Student: The target is an HTH domain-containing protein from Phocaeicola, with this sequence: MVSNNIVDYLERIKGLYTLIKQEHTGSLSDIAKKMRLSRRTIANYISELKSLGADISYDKQRNTYFFNNEFTLYATFEVKLST

The starting minibinder is: RRVSLEEAAAFLGPGGDPEAGRELAEAYFSAPSPEELAERFIEVQRRVLEERGEREAARIQLRFFNFLAQNGFSEEEREEFRRHFQRLYERLRQ

Modelled complex:
Amino acid sequence: MVSNNIVDYLERIKGLYTLIKQEHTGSLSDIAKKMRLSRRTIANYISELKSLGADISYDKQRNTYFFNNEFTLYATFEVKLST
Amino acid sequence: RRVSLEEAAAFLGPGGDPEAGRELAEAYFSAPSPEELAERFIEVQRRVLEERGEREAARIQLRFFNFLAQNGFSEEEREEFRRHFQRLYERLRQ
Repeated sequence: MVSNNIVDYLERIKGLYTLIKQEHTGSLSDIAKKMRLSRRTIANYISELKSLGADISYDKQRNTYFFNNEFTLYATFEVKLST
Repeated sequence: RRVSLEEAAAFLGPGGDPEAGRELAEAYFSAPSPEELAERFIEVQRRVLEERGEREAARIQLRFFNFLAQNGFSEEEREEFRRHFQRLYERLRQ
């Protein structure tokens, strides 16, 4: 019943949110390498963040994605598999 | 801030399961407490997990928590939801 894949998804998208918030992402390919995911998966996560209300752009000169609006991700439905 | 049932359902039901989105939207408007709302959410999430898989179950969880934060739930109400959700999820992991 409890699934590690739910936790993994939530942790990954929170990780991406943190990178964008810190403005230390690099290009889409750089993020994909950093997180060890495909470029398509990272693009899907960015799209998901946008659908939650984030306004995200890429700054070519700083080589980073960044938020154009005051956006906070509330991702902490942590299901602990505590033993 | 006020959201319509239709707007809530559209926010909550992406990925081709509009029935789940509508059920969660209706629960948001009708549940008398964060506790009951968590019970309704978990029932819907379990069905989504079974029919659509773990990724979609995770997506509706992410979306619902953000929806509550954006649509009138205080920090205390979200914490009460989270605690009850956690308790229910631990029971169901068996």

Tutor: Every structure and outcome we discuss is a computational prediction, not an assay result.

Student: Should A58G/Q86E/R93L be considered a gain-of-binding variant?

Tutor: No, predicted binding is neutral, so the starting sequence remains the working design. In binder helix 4, Gly58 only grazes target Ile6 and Tyr9, where alanine nestled. In helix 5, position 86 trades target Val79 for Phe77, and Leu93 brushes the target's N-terminus. Small losses and gains may cancel.

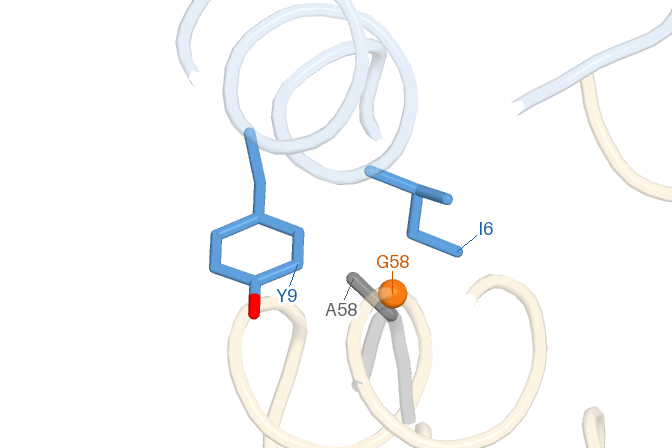
A58G beside target Ile6 and Tyr9, with the old side chain gray, the new one orange and target residues blue. Here and below, any dashes link polar atoms that lie close in one sampled model; only those that persist from model to model count as bonds in the text.

Student: True or false: R63H/N66M binds less tightly than the working design.

Tutor: True, it is predicted to bind less tightly. In binder helix 4, His63 hydrogen-bonds to target Glu48 and Ser51 but lacks arginine's salt bridge to Glu48. Met66 lies against target Phe71, Leu73 and Tyr74, but loses asparagine's hydrogen bond to the Tyr74 backbone. Either polar loss could matter.

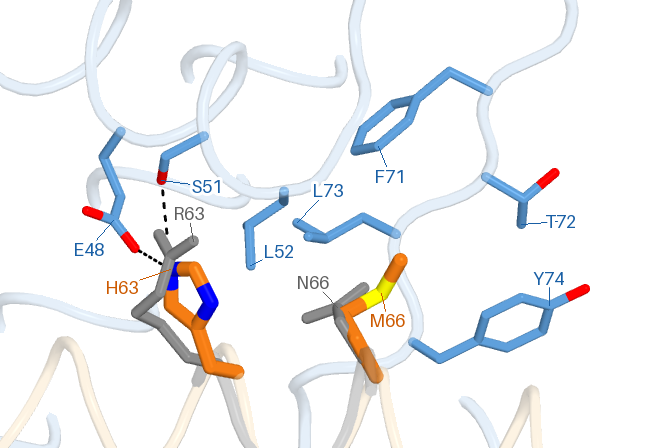
R63H/N66M with target Glu48, Ser51, Leu52 and Phe71 through Tyr74.

Student: Does A57L/R59N strengthen or weaken the complex?

Tutor: It weakens the modelled complex. In binder helix 4, Leu57 touches target Ile6 just as alanine does. Asn59 offers target Glu48 a neutral hydrogen bond in place of arginine's salt bridge, which is the likelier cost.

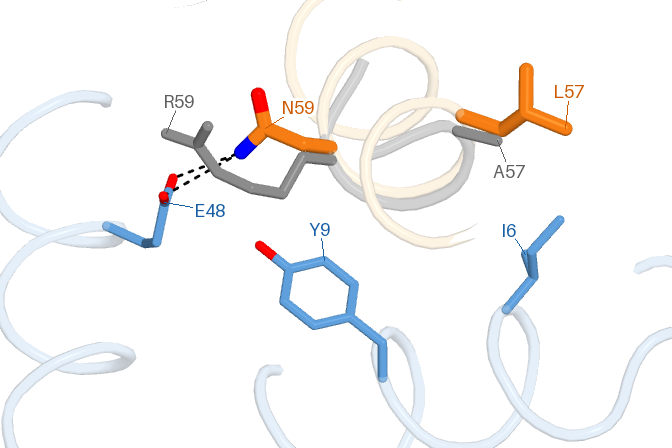
A57L/R59N near target Ile6, Tyr9 and Glu48.

Student: Is E54H/R59Y a gain-of-binding variant?

Tutor: No, it is expected to lose binding. In binder helix 4, His54 still touches target Asn5 but drops glutamate's hydrogen bond to it. Tyr59 leans on target Glu48 without a charge to pair with it, so contact alone seems insufficient.

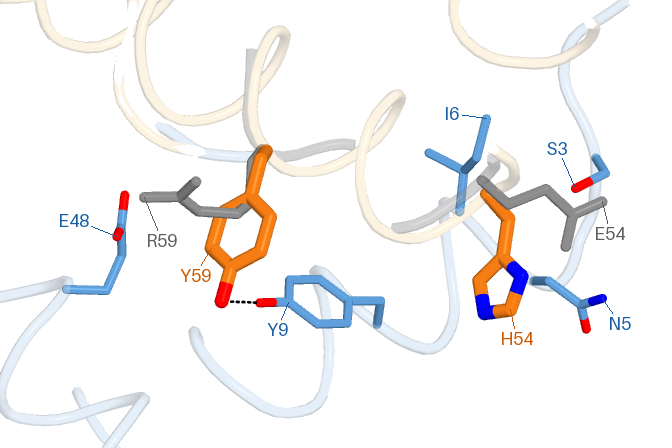
E54H/R59Y with target residues including Asn5 and Glu48.

Student: True or false: R63M/A69M/Q70I binds less tightly than the working design.

Tutor: True, and the predicted loss is large. Along binder helix 4, Met63 keeps target Leu52 but gives up arginine's bonds to Glu48 and Ser51. Ile70 cannot make glutamine's hydrogen bond to the target's Leu52 backbone, while Met69, like alanine, meets target Tyr74. Stripping out those polar links probably explains the drop.

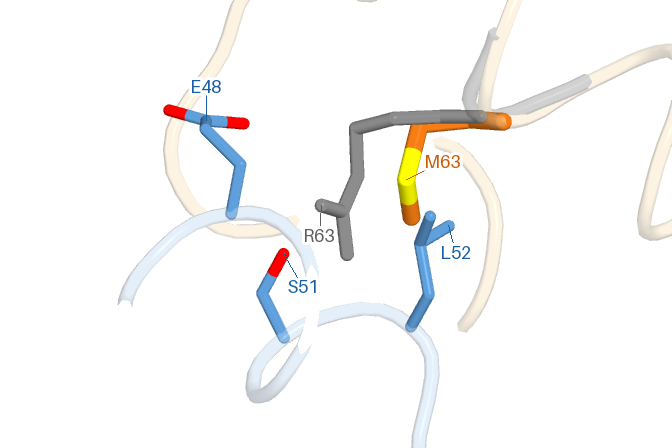
R63M beside target Glu48, Ser51 and Leu52.

Student: Does F85M/L92G strengthen or weaken the complex?

Tutor: Neither, in the prediction, so it is not kept. In binder helix 5, Met85 settles against target Phe77 and Val79, where phenylalanine only skimmed Phe77. Position 92 has no lasting contact either way. The extra packing brings no evident net benefit.

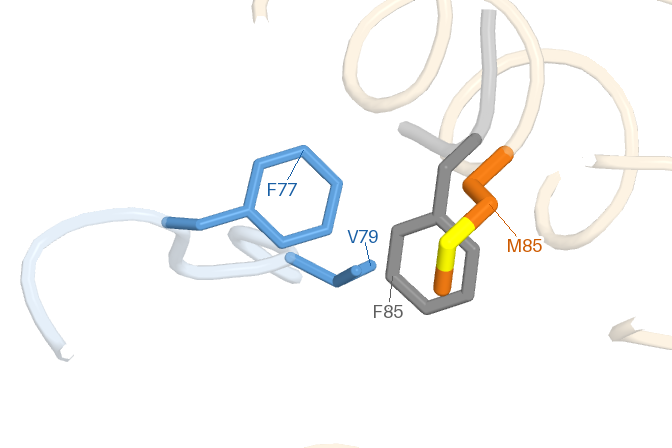
F85M with target Phe77 and Val79.

Student: Should P14K/F65M count as a gain-of-binding variant?

Tutor: Yes, it gains predicted binding and becomes the working design. In a binder loop, Lys14 reaches target Ser51, whereas proline had no steady partner. In helix 4, Met65 keeps target Phe77 but lets go of Tyr74. The longer reach of lysine may help, though neither mutation is tested alone.

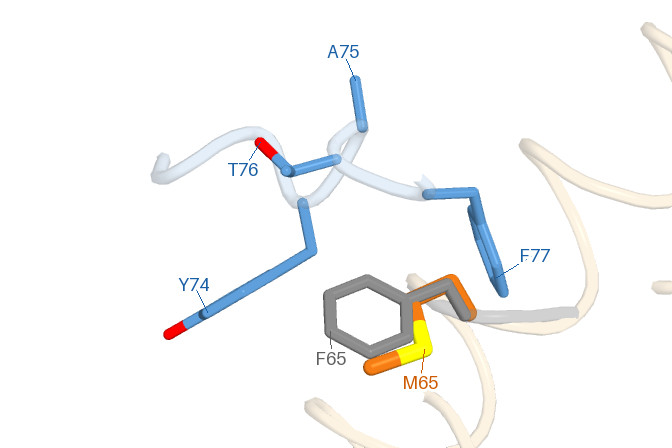
F65M alongside target Tyr74 through Phe77.

Student: True or false: R55L/R59F binds less tightly than the working design.

Tutor: True, it is modelled to bind far less tightly. In binder helix 4, Leu55 makes fuller contact with target Tyr9 than arginine did. Phe59, however, loses both Tyr9 and the salt bridge to target Glu48. An uncharged ring is probably a poor neighbor for that carboxylate.

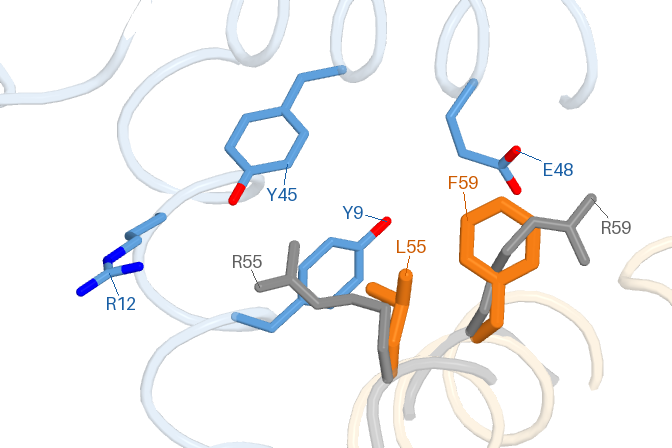
R55L/R59F with target Tyr9, Arg12, Tyr45 and Glu48.

Student: Does Q45F/F64M strengthen or weaken the complex?

Tutor: It strengthens the predicted complex, and both mutations join the working design. From binder helix 3, Phe45 covers target Ile6, which glutamine hardly reached. A ring suits that hydrophobic side chain, although position 64 in helix 4, which contacts the target in neither form, could contribute indirectly.

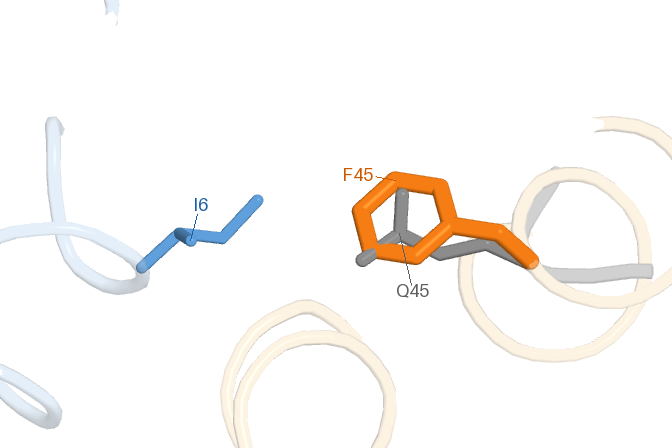
Q45F next to target Ile6.

Student: Is R63L/F85V/Y89L a gain-of-binding variant?

Tutor: No, it loses a great deal of predicted binding. Binder Leu63 retains only target Leu52, with no polar links to Glu48 or Ser51. In helix 5, the smaller Val85 and Leu89 still touch target Phe77, but position 89 exchanges target Ile6 for Leu81. Both regions may share the blame.

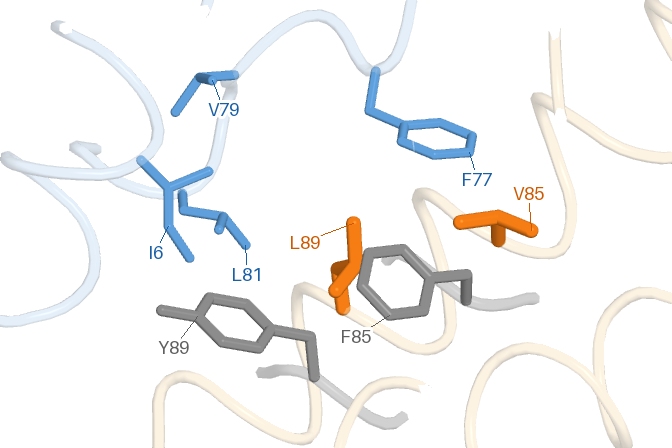
F85V/Y89L with target Ile6, Phe77, Val79 and Leu81.

Student: True or false: R63Y/N66V binds less tightly than the working design.

Tutor: True, by a wide predicted margin. Binder Tyr63 hydrogen-bonds to target Glu48 and Ser51 but forms no salt bridge. Val66 keeps target Leu52 and loses Tyr74 altogether, while binder Gln70 loses its hydrogen bond too. Neutral hydrogen bonds at 63 apparently cannot make up for all this.

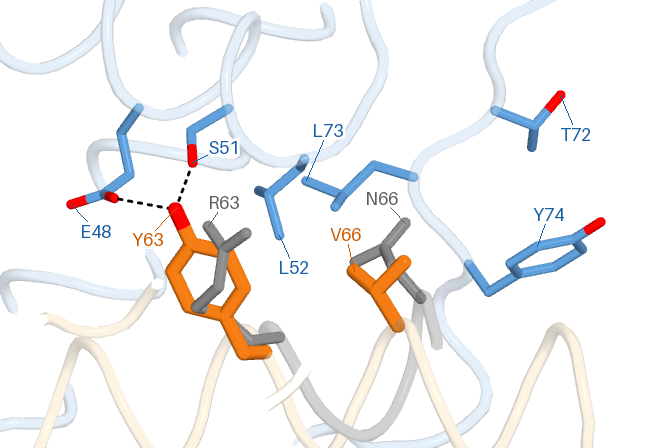
R63Y/N66V with target Glu48, Ser51, Leu52 and Thr72 through Tyr74.

Student: Does N66H/R87A strengthen or weaken the complex?

Tutor: The prediction is that it weakens it. Binder His66 adds contacts with target Phe71 and Leu73, but its hydrogen bond goes to the backbone of Thr72 instead of Tyr74. Position 87 in helix 5 has no steady target contact before or after, so the result suggests that asparagine's particular fit matters more than extra contact.

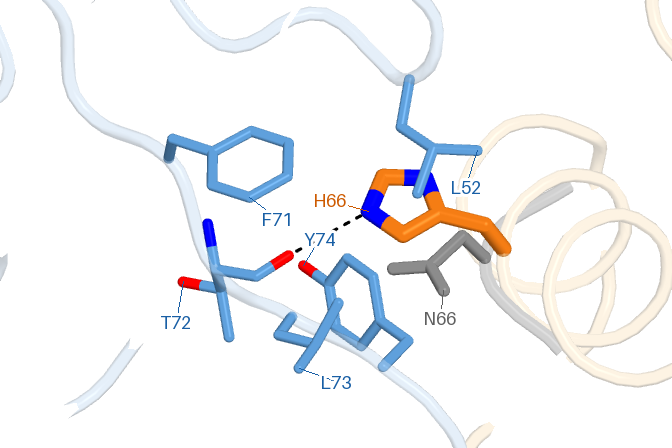
N66H with target Leu52 and Phe71 through Tyr74.

Student: Should Q61T/R63T/N66I be considered a gain-of-binding variant?

Tutor: No, computed binding falls sharply. In binder helix 4, Thr61 finds target Leu10, where glutamine only brushed Thr76 and Phe77. But Thr63 holds only target Leu52, and Ile66 swaps target Tyr74 for Phe71. The polar links from both 63 and 66 disappear, which plausibly outweighs the new packing.

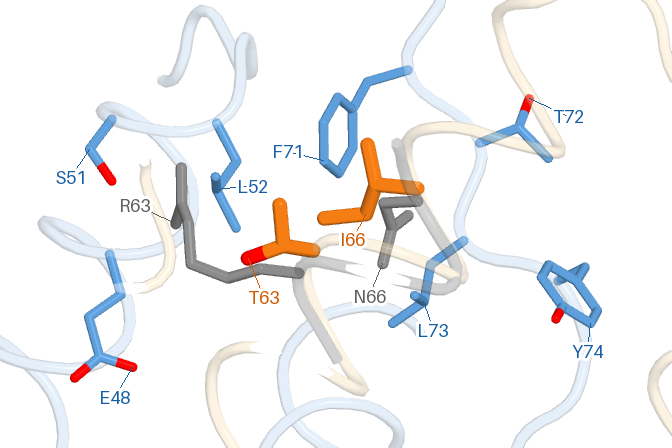
R63T/N66I with target Glu48, Ser51, Leu52 and Phe71 through Tyr74.

Student: True or false: N66R/Y89I binds less tightly than the working design.

Tutor: True, it is expected to bind much less tightly, and its placement is too uncertain to read contacts from. It replaces binder Asn66, bonded to the target's Tyr74 backbone, and Tyr89, which spans target Ile6 and Phe77. Arginine may be too long for the first site, or isoleucine too short for the second.

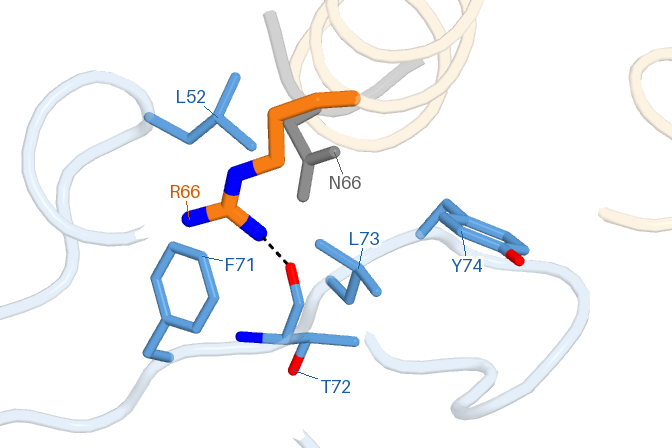
N66R near target Leu52 and Phe71 through Tyr74.

Student: Does A69L/Y89I strengthen or weaken the complex?

Tutor: It greatly weakens the modelled complex. Binder Leu69 keeps target Tyr74 and adds Thr72, whereas Ile89 leaves target Ile6 and Phe77 for Val2. Every replacement of Tyr89 so far accompanies a large loss, hinting that its ring matters, though a bulkier residue at 69 could also hurt.

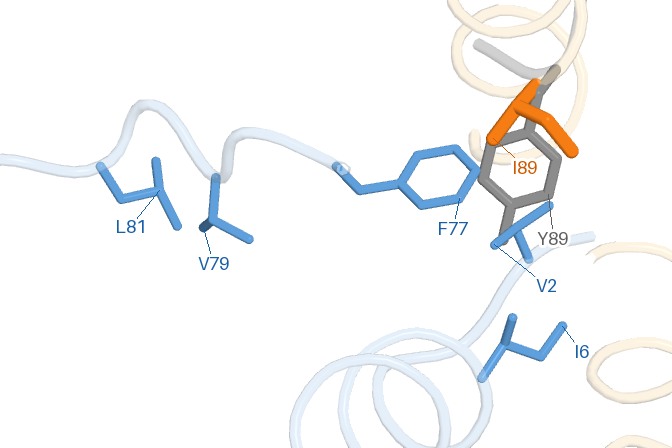
Y89I with target Val2, Ile6, Phe77, Val79 and Leu81.

Student: Is I42F/A58G/Q86E a gain-of-binding variant?

Tutor: Yes, predicted binding improves, making this the working design. Binder Glu86 keeps the hydrogen bond to the target's Glu78 backbone and adds Phe77, while binder Glu90 gains one to the target's Lys80 backbone. Gly58 loosens contact with target Ile6 and Tyr9, and position 42 in helix 3 stays off the target. A58G/Q86E was neutral alongside R93L, so the gain may depend on Phe42 or the other mutations now present.

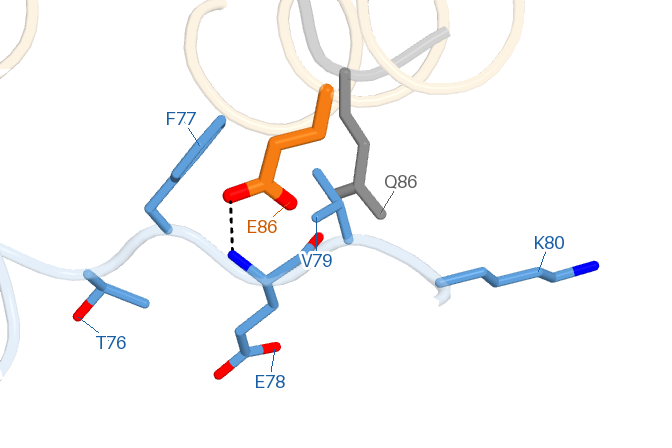
Q86E alongside target Thr76 through Lys80.

Student: True or false: R59M/F85Y/E90Q binds less tightly than the working design.

Tutor: True, with a steep predicted drop. Binder Met59 keeps target Tyr9 but loses Glu48. In helix 5, Tyr85 preserves the contact with target Phe77, while Gln90 releases target Val79 and Lys80. Removing a charge from each of two separate patches is the likely cause.

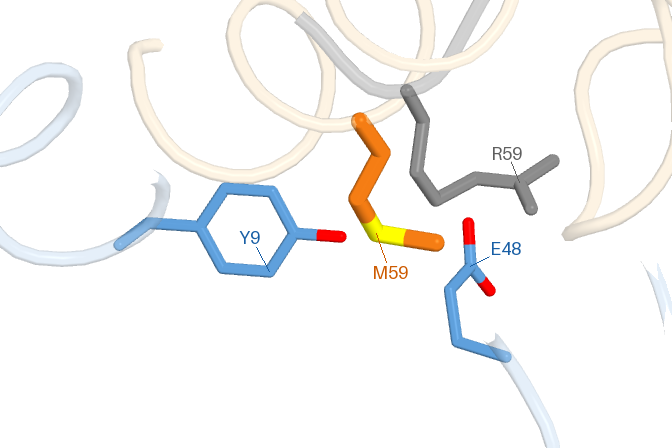
R59M with target Tyr9 and Glu48.

Student: Does K14L/R59H/Q70F strengthen or weaken the complex?

Tutor: It weakens it severely in the prediction, which yields no reliable binding position. The binder gives up Lys14, which touches target Ser51, Arg59, which pairs with target Glu48, and Gln70, which bonds to the target's Leu52 backbone. Without trustworthy new contacts, the blame cannot be divided.

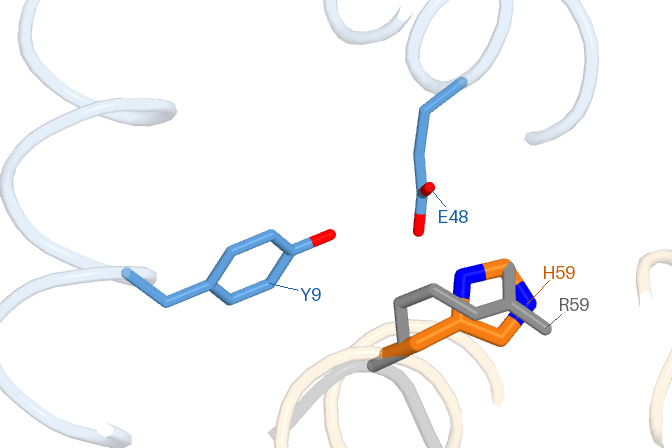
R59H near target Tyr9 and Glu48.

Student: Should E19R/R93L count as a gain-of-binding variant?

Tutor: No, expected binding is about the same, and the working design stands. Position 19 in binder helix 2 makes no steady contact with either charge. Position 93 merely shifts its faint contacts from target Ser3 and Asn4 to Val79, Lys80 and Leu81. Both seem peripheral.

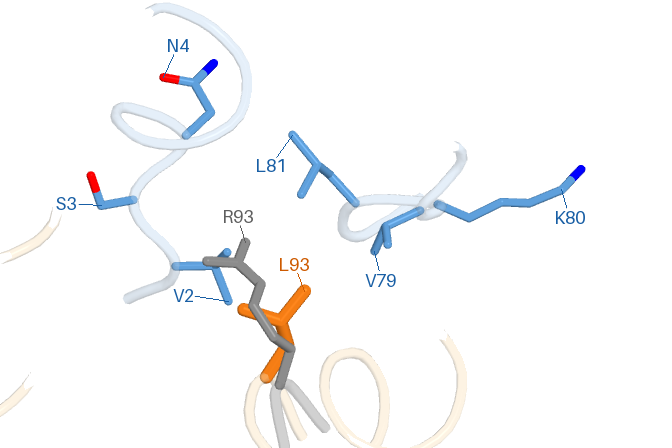
R93L with target Val2 through Asn4 and Val79 through Leu81.

Student: Which design is best overall?

Tutor: The one carrying P14K/I42F/Q45F/A58G/F64M/F65M/Q86E, which has a confidently modelled interface and is predicted to bind far better than the start: RRVSLEEAAAFLGKGGDPEAGRELAEAYFSAPSPEELAERFFEVFRRVLEERGEREAGRIQLRMMNFLAQNGFSEEEREEFRRHFERLYERLRQ

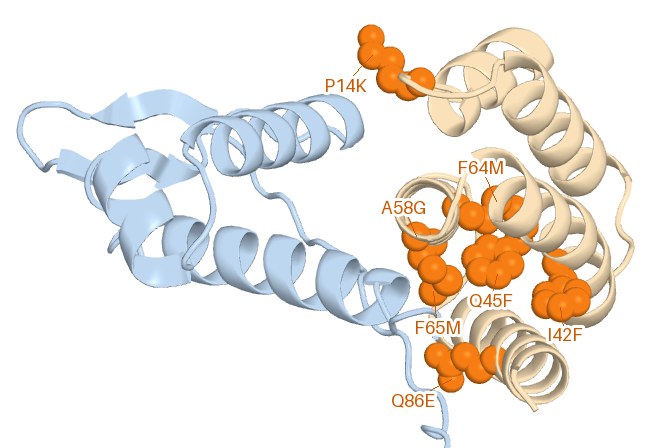
The whole final complex, with the target pale blue, the binder pale orange and side chains that differ from the start as orange spheres.

Student: What does this target want from a binder?

Tutor: The predictions favor a hydrophobic center flanked by specific polar contacts on binder helix 4. Binder Leu62, never varied here, sits among target Tyr9, Leu10, Ile13, Leu52, Leu73 and Ala75. Arginines at binder 59 and 63 pair with target Glu48, and the binder's Asn66 and Gln70 hydrogen-bond to the target backbone at Tyr74 and Leu52, respectively.

Around these, they favor aromatic rings at binder 45 and 89 over target Ile6, with Tyr89 also covering Phe77. The binder's Glu86 and Glu90 follow the target backbone at Glu78 and Lys80, and its Lys14 reaches target Ser51.

They argue against removing either arginine, replacing Asn66 or Gln70, or shrinking Tyr89, even when the substitute adds hydrophobic contact. Since mutations always come in groups, the firmest lessons are the recurring ones, at binder positions 59, 63 and 66.